# A minibinder against a CheW-like protein

## The starting design and its footprint

The starting design is a 66-residue minibinder that lays side chains from five strands against a CheW-like domain-containing protein from a Clostridiaceae bacterium. However plausible they look, all structures and binding effects here are computed, not measured.

Target sequence: MNIDIDGYLILVIGSKRALIRLRHVKEIIGMRDFTRVPGLPEYMLGVTNVRGQIVPVCDIARRLSLISNDNRKRSIVIVETSHGDLGLVVDELEGIKRELDLSKVKRVEVRDNDFFKGYYLEGKEELYMLDFMEQANENI

Starting binder sequence: MFRFEKVENLDGFEKIDEVDDEDGKYEIYELKEQTEDKKVYGVKYLSIKDGEKKENVLEFTVFKKN

Predicted structure:
Amino acid sequence: MNIDIDGYLILVIGSKRALIRLRHVKEIIGMRDFTRVPGLPEYMLGVTNVRGQIVPVCDIARRLSLISNDNRKRSIVIVETSHGDLGLVVDELEGIKRELDLSKVKRVEVRDNDFFKGYYLEGKEELYMLDFMEQANENI
Amino acid sequence: MFRFEKVENLDGFEKIDEVDDEDGKYEIYELKEQTEDKKVYGVKYLSIKDGEKKENVLEFTVFKKN
């Protein structure tokens, strides 16, 4: 059997779509104020308080060198990582993909190790596959 | 490149800023003994409402180019 049934959240990031395992998604919230931390890279917007927990917030489009559509109502997807919770600013959520055909996965290896695992081929479209849990001690 | 992680304390850090929040405040820290190839910061959140501070401390490492 070549079908993954774990479920994936479909994210819109600029002109691209991405998949993140649903079981790593803790919460989805609207945009809110965040507190800047000096010296962080420009794609790290700051931190925010989610029910008493400090959550760093990442502009994932900027991290991936994608151009966001600023006319959309963006959300923050809170994902679990091996180092704590991380917020991802996304342009839109498109629902859940309940099954993945593993034969359509094109894995890549990025030398600096990161959350980008490869592509899922859906028709003519390549969806980014992102996973922040399976890269303990990895860079963002 | 950038890393973060939950930590239990910020021993060896110096507080450099405070930012008020509706339900508490953030304290921002910098590691006293920095190196040329990276900068390390810390952030604490102190809640006025609860008093329990479990998992309220993060450490951030920002790597410099060469």
């Amino acid at each position: 059997m070549n079908i993954d049934i774990d479920g994936y959240l479909i994210l819109v990031i600029g002109s691209k779509r991405a998949l993140i395992r649903l079981r790593h998604v803790k919460e989805i919230i609207g945009m809110r104020d965040f507190t800047r931390v000096p010296g962080l890279p420009e794609y790290m917007l700051g931190v925010t308080n989610v029910r008493g927990q400090i959550v760093p917030v990442c502009d994932i489009a900027r991290r991936l060198s994608l151009i966001s559509n600023d006319n959309r109502k963006r959300s923050i997807v809170i994902v679990e990582t091996s180092h704590g919770d991380l917020g991802l600013v996304v342009d839109e959520l498109e629902g859940i993909k309940r099954e993945l055909d593993l034969s359509k996965v094109k894995r890549v290896e990025v030398r600096d190790n990161d959350f980008f695992k490869g592509y899922y081929l859906e028709g003519k479209e390549e969806l980014y596959m992102l996973d922040f849990m399976e890269q303990a001690n990895e860079n963002i | 490149m950038f890393r973060f992680e939950k930590v239990e304390n910020l021993d060896g850090f110096e507080k450099i800023d405070e930012v008020d929040d509706e339900d508490g405040k953030y304290e921002i820290y910098e590691l006293k003994e920095q190196t040329e190839d990276k900068k390390v910061y810390g952030v604490k959140y102190l809640s006025i409402k609860d008093g329990e501070k479990k998992e309220n401390v993060l450490e951030f490492t920002v790597f410099k180019k060469n």

The binder's first strand runs from the target's tail, Asn139 and Ile140, to its loop at His83 and Gly84. The middle strands meet the target's Thr35 to Gly39 loop and its Val47 and Asn49. The fifth covers target Leu40, Pro41, Ile54 and Pro56.

Each candidate makes one or more swaps in the working design, the best binder so far, and is compared with it.

## The first and fifth strands

Binder Leu58 rests on target Ile54 and Pro56. Is swapping leucine 58 to phenylalanine bad news for predicted binding?

Result: Yes, predicted binding suffers, and the swap is dropped. The ring keeps target Ile54 but trades Pro56 for Gly84. Losing the proline's nonpolar surface may be the cost.

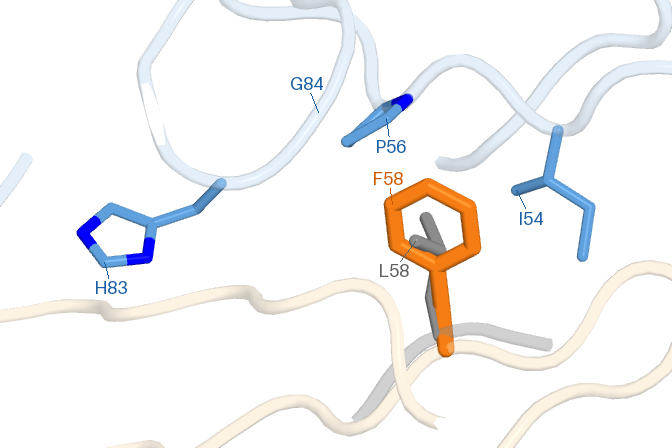
Leucine 58 to phenylalanine beside target Ile54, Pro56 and Gly84, with the old side chain gray, the new one orange and target residues blue. Each close-up shows one of several predicted models, with close polar atoms joined by dashes; the text follows the consensus of the predictions, so the two can differ.

Binder Glu5 lies against target His83, Asn56 grazes target Gly52 to Ile54, and Val62 sits on target Leu40 and Pro41. Should we expect a boost from glutamate 5 to asparagine, asparagine 56 to leucine and valine 62 to leucine?

Result: No, expect a decline, so none is kept. Asn5 adds a hydrogen bond to target His83, Leu56 settles onto its neighbors, and Leu62 reaches target Gly39. These gains leave the decline unexplained.

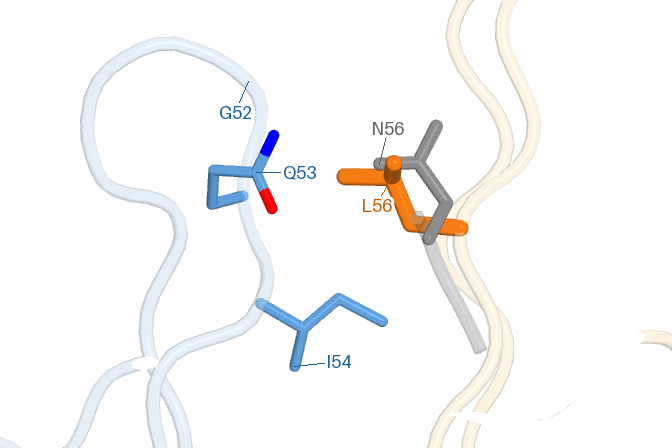
Asparagine 56 to leucine, with target Gly52, Gln53 and Ile54.

Binder Met1 touches target Asn139, Lys6 meets target Gly84 and shares a backbone hydrogen bond with His83, and Glu55 has no lasting partner. Assume we swap methionine 1 to tryptophan, lysine 6 to tyrosine and glutamate 55 to aspartate. Is binding predicted to drop?

Result: No, it is predicted to stay about level, and the working design stands. Trp1 keeps target Asn139, and Asp55 remains unengaged. Tyr6 hydrogen-bonds to target Gln53 and the Ile54 backbone but gives up the His83 bond, while binder Phe2 leaves target Leu40. Gains and losses may cancel.

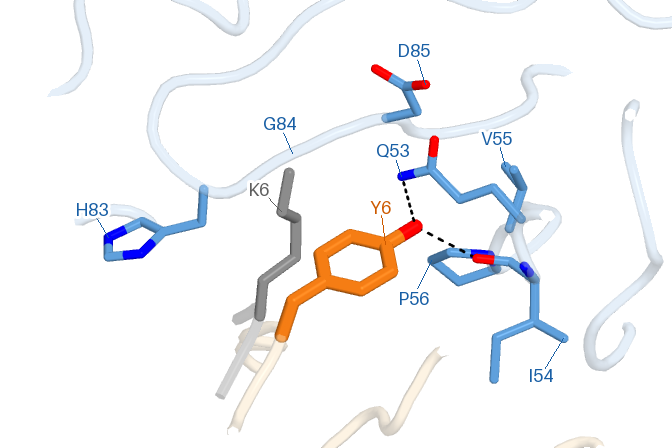
Lysine 6 to tyrosine, with target Gln53, Ile54, His83 and Gly84.

Binder Glu55 makes no stable contact, Leu58 covers target Ile54 and Pro56, and Val62 covers target Leu40 and Pro41. Do glutamate 55 to arginine, leucine 58 to arginine and valine 62 to aspartate spell trouble?

Result: Yes, predicted binding falls sharply, and all are discarded. The complex cannot be modelled reliably, so the new contacts are unknown. Putting charges on two nonpolar patches is a plausible cause, since charged groups are costly to take out of water.

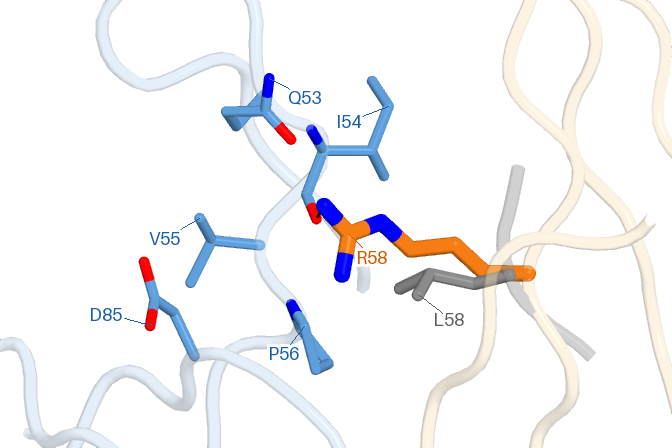
Leucine 58 to arginine, with target Ile54 and Pro56.

Binder Phe2 nestles among target Leu40, Pro41, Tyr43, Met44 and Ile140, sharing a backbone hydrogen bond with the last. Leu58 lies on target Ile54 and Pro56. Is a boost likely from phenylalanine 2 to isoleucine and leucine 58 to tyrosine?

Result: No, expect little change, and neither is adopted. Both keep their partners, though binder Ile28 loses target Pro38. Unlike phenylalanine at 58, tyrosine holds on to target Pro56, which suggests that this contact matters more than whether the side chain has a ring.

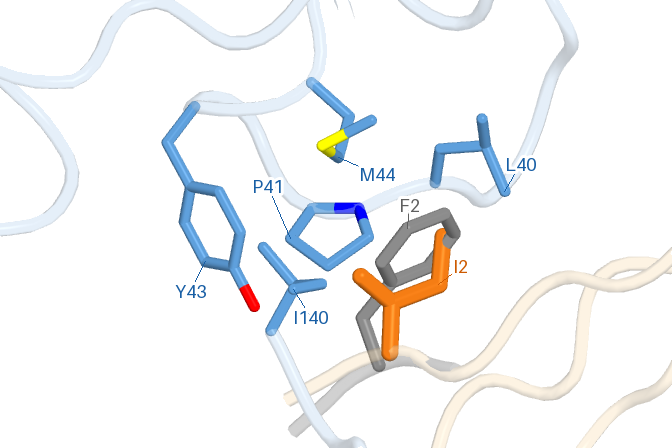
Phenylalanine 2 to isoleucine, with target Leu40, Pro41, Tyr43, Met44 and Ile140.

Binder Phe4 presses on target Pro56, Gly84 and Leu86. If we swap phenylalanine 4 to arginine, is binding predicted to drop?

Result: Yes, it is predicted to drop, so Phe4 stays. Arginine touches target Pro56 and His83 and hydrogen-bonds to Thr81 and the Gly84 backbone. However, it leaves target Leu86, and binder Arg3 loses target Asn139. The polar bonds apparently cannot replace a ring buried against nonpolar side chains.

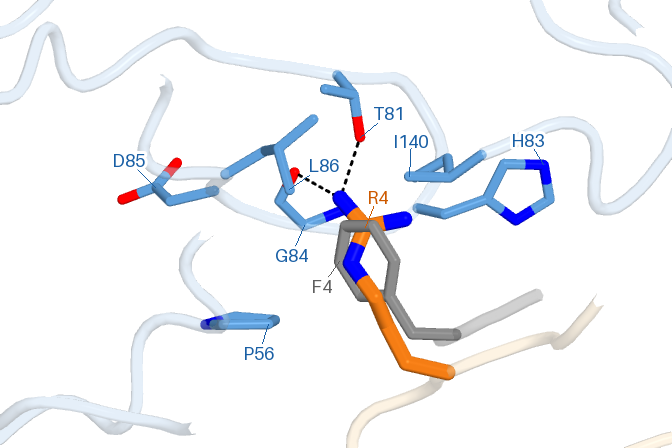
Phenylalanine 4 to arginine, with target Pro56, Thr81, Gly84 and Leu86.

Binder Asn56 only brushes target Gly52, Gln53 and Ile54. Is asparagine 56 to aspartate bad news for predicted binding?

Result: No, it is very good news: predicted binding rises greatly, and this becomes the working design. Asp56 sits against target Gln53 and Ile54 and hydrogen-bonds to the Ile54 backbone. A carboxylate is a strong acceptor for a backbone NH, so it probably anchors this strand in a way that the similarly sized asparagine does not.

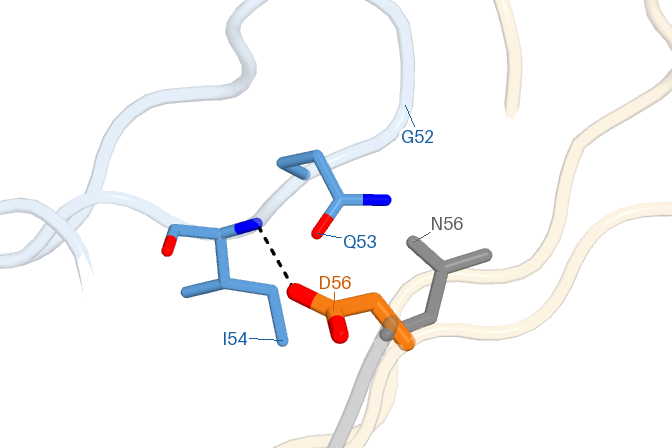
Asparagine 56 to aspartate, with target Gly52, Gln53 and Ile54.

Binder Arg3 now touches target Glu138 and hydrogen-bonds to Asn139. Should we expect arginine 3 to lysine to boost binding?

Result: No, expect about the same, and the swap is set aside. Lysine gives up target Asn139 for a salt bridge with Glu138, while binder Phe4 gains target His83. One polar link seems to be worth about as much as the other.

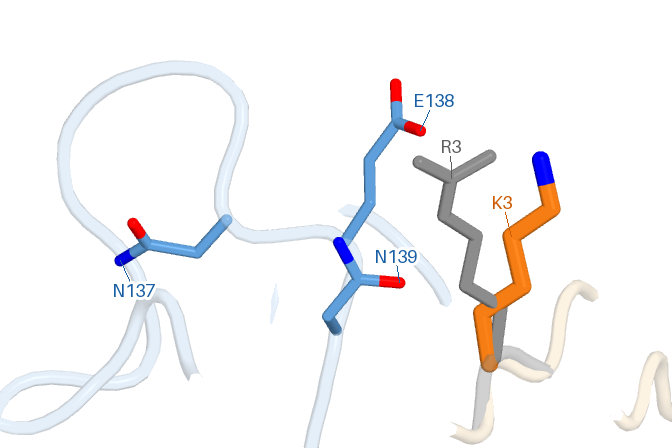
Arginine 3 to lysine, with target Glu138 and Asn139.

## The Pro38 loop and the Ile54 strand

Binder Ile28 touches target Pro38, while Asp56 meets target Gln53 and holds the Ile54 backbone. Assume isoleucine 28 to valine and aspartate 56 to threonine. Is binding predicted to fall?

Result: Yes, it is predicted to fall steeply, and both are rejected. Val28 keeps target Pro38, but Thr56 touches its neighbors without the hydrogen bond. Binder Phe2 also loses target Leu40, Val43 loses target Ile54, and Lys6 loses its bond to target His83. Given what aspartate achieves alone, its removal is the likelier cause.

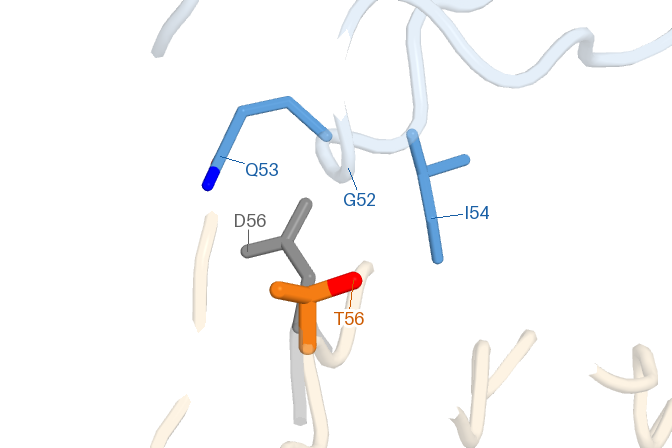
Aspartate 56 to threonine, with target Gln53 and Ile54.

Binder Tyr41 lies over target Pro38 and Gly39, and Val62 over target Leu40 and Pro41. Are tyrosine 41 to phenylalanine and valine 62 to phenylalanine bad news?

Result: Yes, predicted binding weakens, and neither is kept. Phe41 loses target Gly39 as Phe62 picks it up. Leucine at 62 also appears in a candidate predicted to be weaker, so bulk may be unwelcome there, but neither replacement is tested alone.

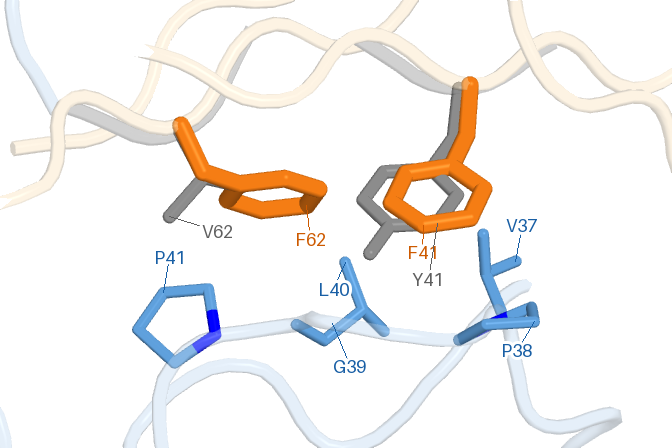
Valine 62 to phenylalanine and tyrosine 41 to phenylalanine, with target Pro38, Gly39, Leu40 and Pro41.

Binder Lys6 now hydrogen-bonds to target Gln53 as well as the His83 backbone, and Val62 still covers target Leu40 and Pro41. Can we expect a boost from lysine 6 to valine and valine 62 to glutamate?

Result: No, expect a decline, so the working design is unchanged. Val6 keeps the backbone bond but has no polar group for target Gln53. Glu62 only skims target Gly39 and Pro41, and binder Phe2 loses target Tyr43. Either the missing bond or the charge beside a nonpolar patch could be responsible.

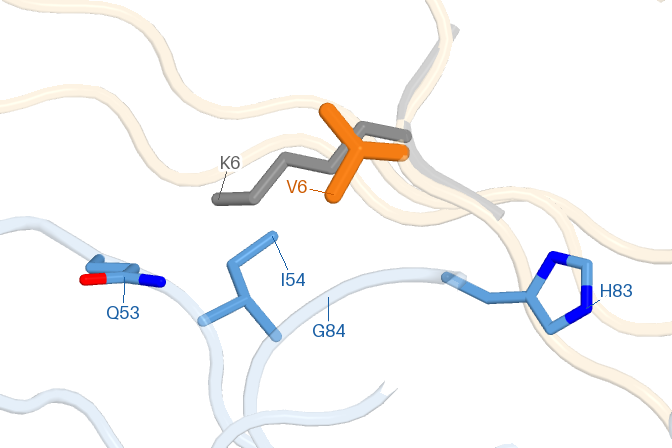
Lysine 6 to valine, with target Gln53, Ile54, His83 and Gly84.

## The pocket beside the target's tail

Binder Phe2 sits among target Leu40, Pro41, Tyr43, Met44 and Ile140, bonded to the Ile140 backbone. Suppose we swap phenylalanine 2 to tyrosine. Is binding predicted to drop?

Result: Yes, a large drop is predicted, and Phe2 stays. Tyrosine loses target Leu40 and Ile140, including the backbone bond. Its only addition is a hydroxyl, which this largely nonpolar pocket probably cannot accommodate comfortably.

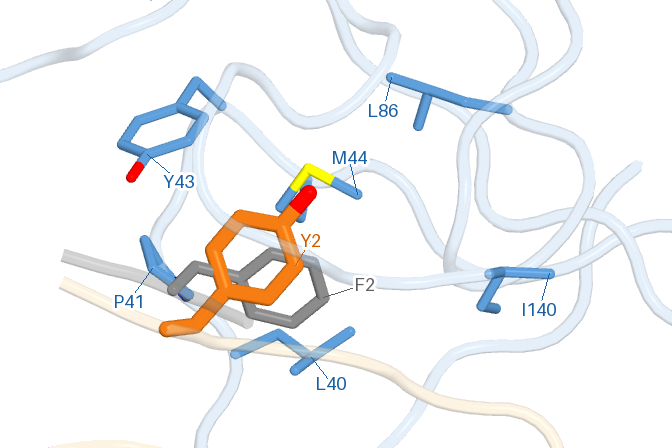
Phenylalanine 2 to tyrosine, with target Leu40, Pro41, Tyr43, Met44 and Ile140.

Binder Phe2 occupies that pocket, while Phe4 covers target Pro56 and Gly84 to Leu86. Is phenylalanine 2 to tyrosine, paired with phenylalanine 4 to proline, bad news?

Result: Yes, predicted binding suffers badly, and both are discarded. Tyr2 keeps target Ile140 and its bond this time, but Pro4 makes only glancing contact with target Pro56, His83 and Ile140. Binder Lys6 loses its bond to target His83, though binder Phe63 gains target Asn139. Proline lacks a backbone NH and may distort the strand, but tyrosine alone already brings a large predicted loss.

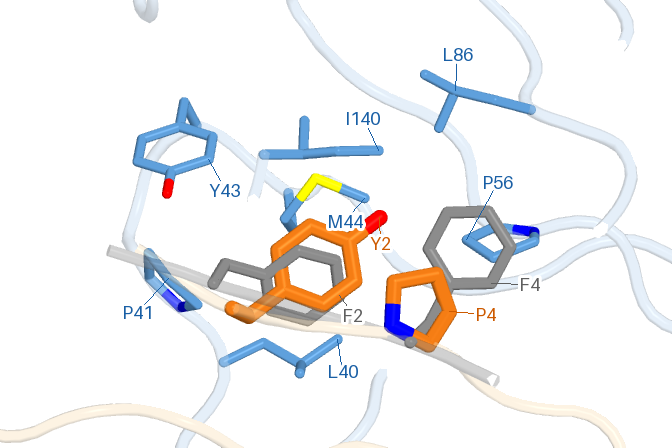
Phenylalanine 2 to tyrosine and phenylalanine 4 to proline, with target Pro41, Met44, Pro56, Leu86 and Ile140.

## The Thr35 loop and the first strand's partners

Binder Glu5 rests against target His83, and Ile28 against target Pro38. Should we expect a boost from glutamate 5 to lysine and isoleucine 28 to methionine?

Result: Yes, a boost is predicted, and both enter the working design. Lys5 stays on target His83, Met28 shifts to target Val37, and binder Phe60 loses target Val47. Flexible methionine may fit the loop better, or the reversed charge may suit nearby acidic residues such as target Asp85. The two effects cannot be separated.

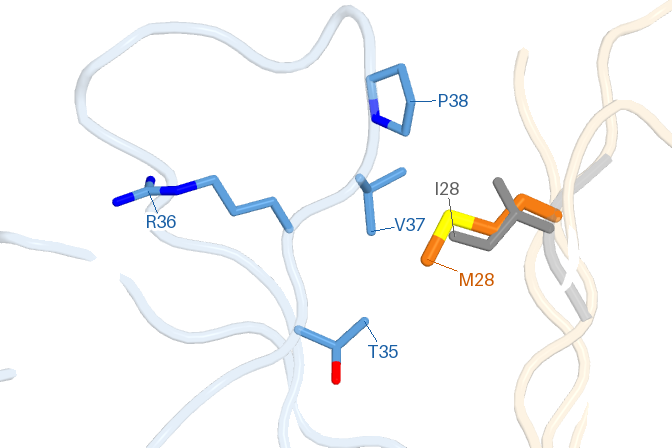
Isoleucine 28 to methionine, with target Thr35, Val37 and Pro38.

Binder Phe2 fills its pocket, and Arg3 lies along target Asn137 to Asn139, hydrogen-bonding to both asparagines. Tyr26 touches target Thr35 and Val47 and bonds to the Asn49 backbone. Assume phenylalanine 2 to leucine, arginine 3 to lysine and tyrosine 26 to phenylalanine. Is binding predicted to drop?

Result: No, it is predicted to rise, and all three are carried forward. Leu2 keeps target Pro41, Met44 and the Ile140 backbone bond. Lys3 touches target Glu138 and Asn139, while Phe26 trades its hydrogen bond for contact with target Thr48 and Asn49. Binder Phe4, Met28 and Phe60 gain target Ile140, Thr35 and Val47, respectively. Lysine 3 alone changes little, so improved packing from the other swaps is the likelier explanation.

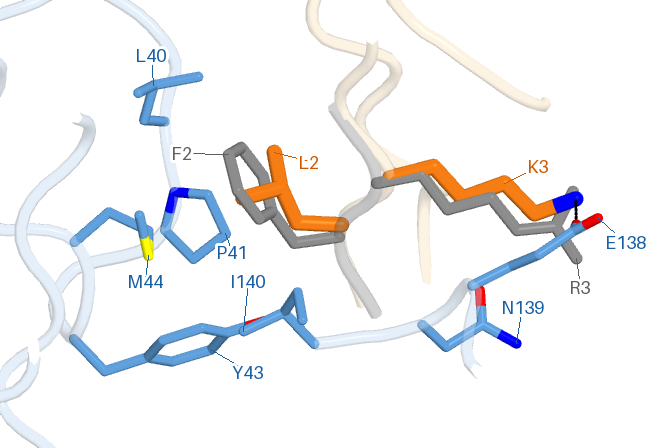
Phenylalanine 2 to leucine and arginine 3 to lysine, with target Pro41, Met44, Glu138, Asn139 and Ile140.

Binder Asp21, in a loop, grazes target Asn49, and Met28 lies on target Thr35 and Val37. Are aspartate 21 to asparagine and methionine 28 to phenylalanine bad news?

Result: Yes, predicted binding weakens, so both are dropped. Asn21 brushes target Thr35, and Phe28 spreads from target Thr35 to Pro38. Binder Leu2 and Phe26 gain target Leu40 and Ile54, respectively, but Lys6 loses its bond to target Gln53. That loss may matter, though the contacts offer no clear explanation.

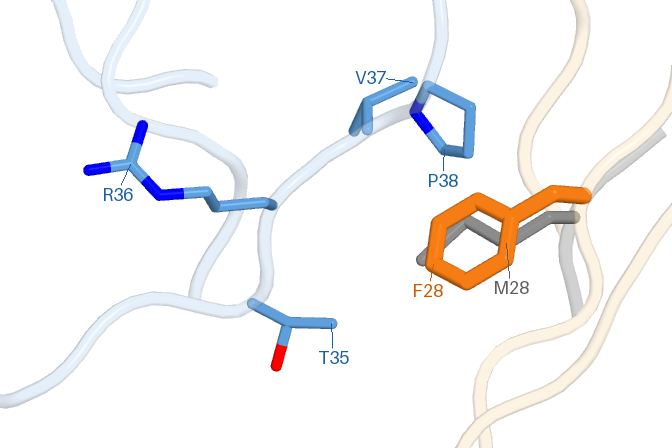
Methionine 28 to phenylalanine, with target Thr35, Arg36, Val37 and Pro38.

Binder Met1 touches target Asp112 and Asn139, and Leu58 covers target Ile54 and Pro56. Is a boost likely from methionine 1 to serine and leucine 58 to methionine?

Result: No, expect little change, and the working design stands. Ser1 keeps only target Asn139, Met58 keeps both partners, and binder Lys3 gains a hydrogen bond to the target's Asn137 backbone. Position 1 seems tolerant, and methionine appears to do leucine's job.

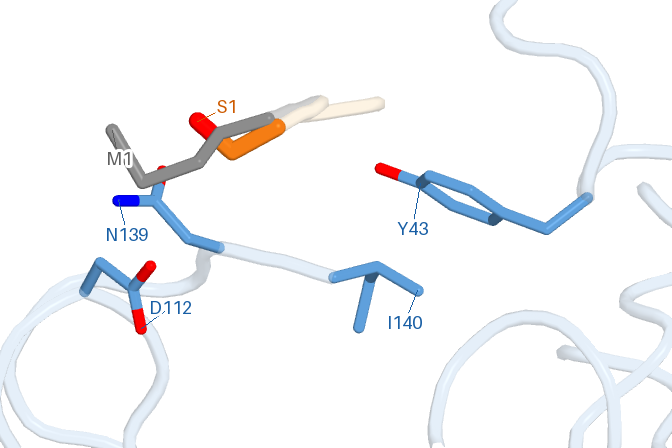
Methionine 1 to serine, with target Asp112 and Asn139.

## What this target wants

The best design overall carries Leu2, Lys3, Lys5, Phe26, Met28 and Asp56. Its interface is modelled with confidence, and it is predicted to bind far better than the starting design.

Final binder sequence: MLKFKKVENLDGFEKIDEVDDEDGKFEMYELKEQTEDKKVYGVKYLSIKDGEKKEDVLEFTVFKKN

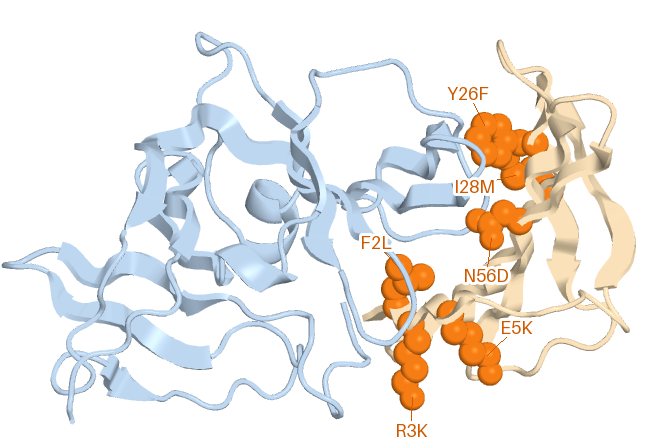
The whole final complex, with the target pale blue, the binder pale orange and the side chains that differ from the start as orange spheres.

The predictions most clearly favor aspartate at binder position 56, bonded to the target's Ile54 backbone. Around that anchor they favor nonpolar contact: leucine, phenylalanine or possibly isoleucine at 2 beside target Pro41 and Met44, phenylalanine at 4 on target Pro56 and Leu86, and a residue such as leucine at 58 that covers both target Ile54 and Pro56. The backbone bonds from binder positions 2 and 6 to target Ile140 and His83 look worth preserving.

Lys5, Phe26 and Met28 on the binder are favored only as parts of combined swaps. Binder Val62 is the safest choice over target Leu40 and Pro41, though its alternatives are never isolated. Positions 1 and 3 appear more forgiving.

The predictions argue against tyrosine at binder position 2, arginine at 4, phenylalanine at 58 and giving up Asp56. Less directly, they discourage proline at 4 and charges at 58 or 62. Extra contacts alone are a poor guide: what the predictions favor here is nonpolar side chains that fit the nonpolar patches, held by well-placed bonds to the target's backbone.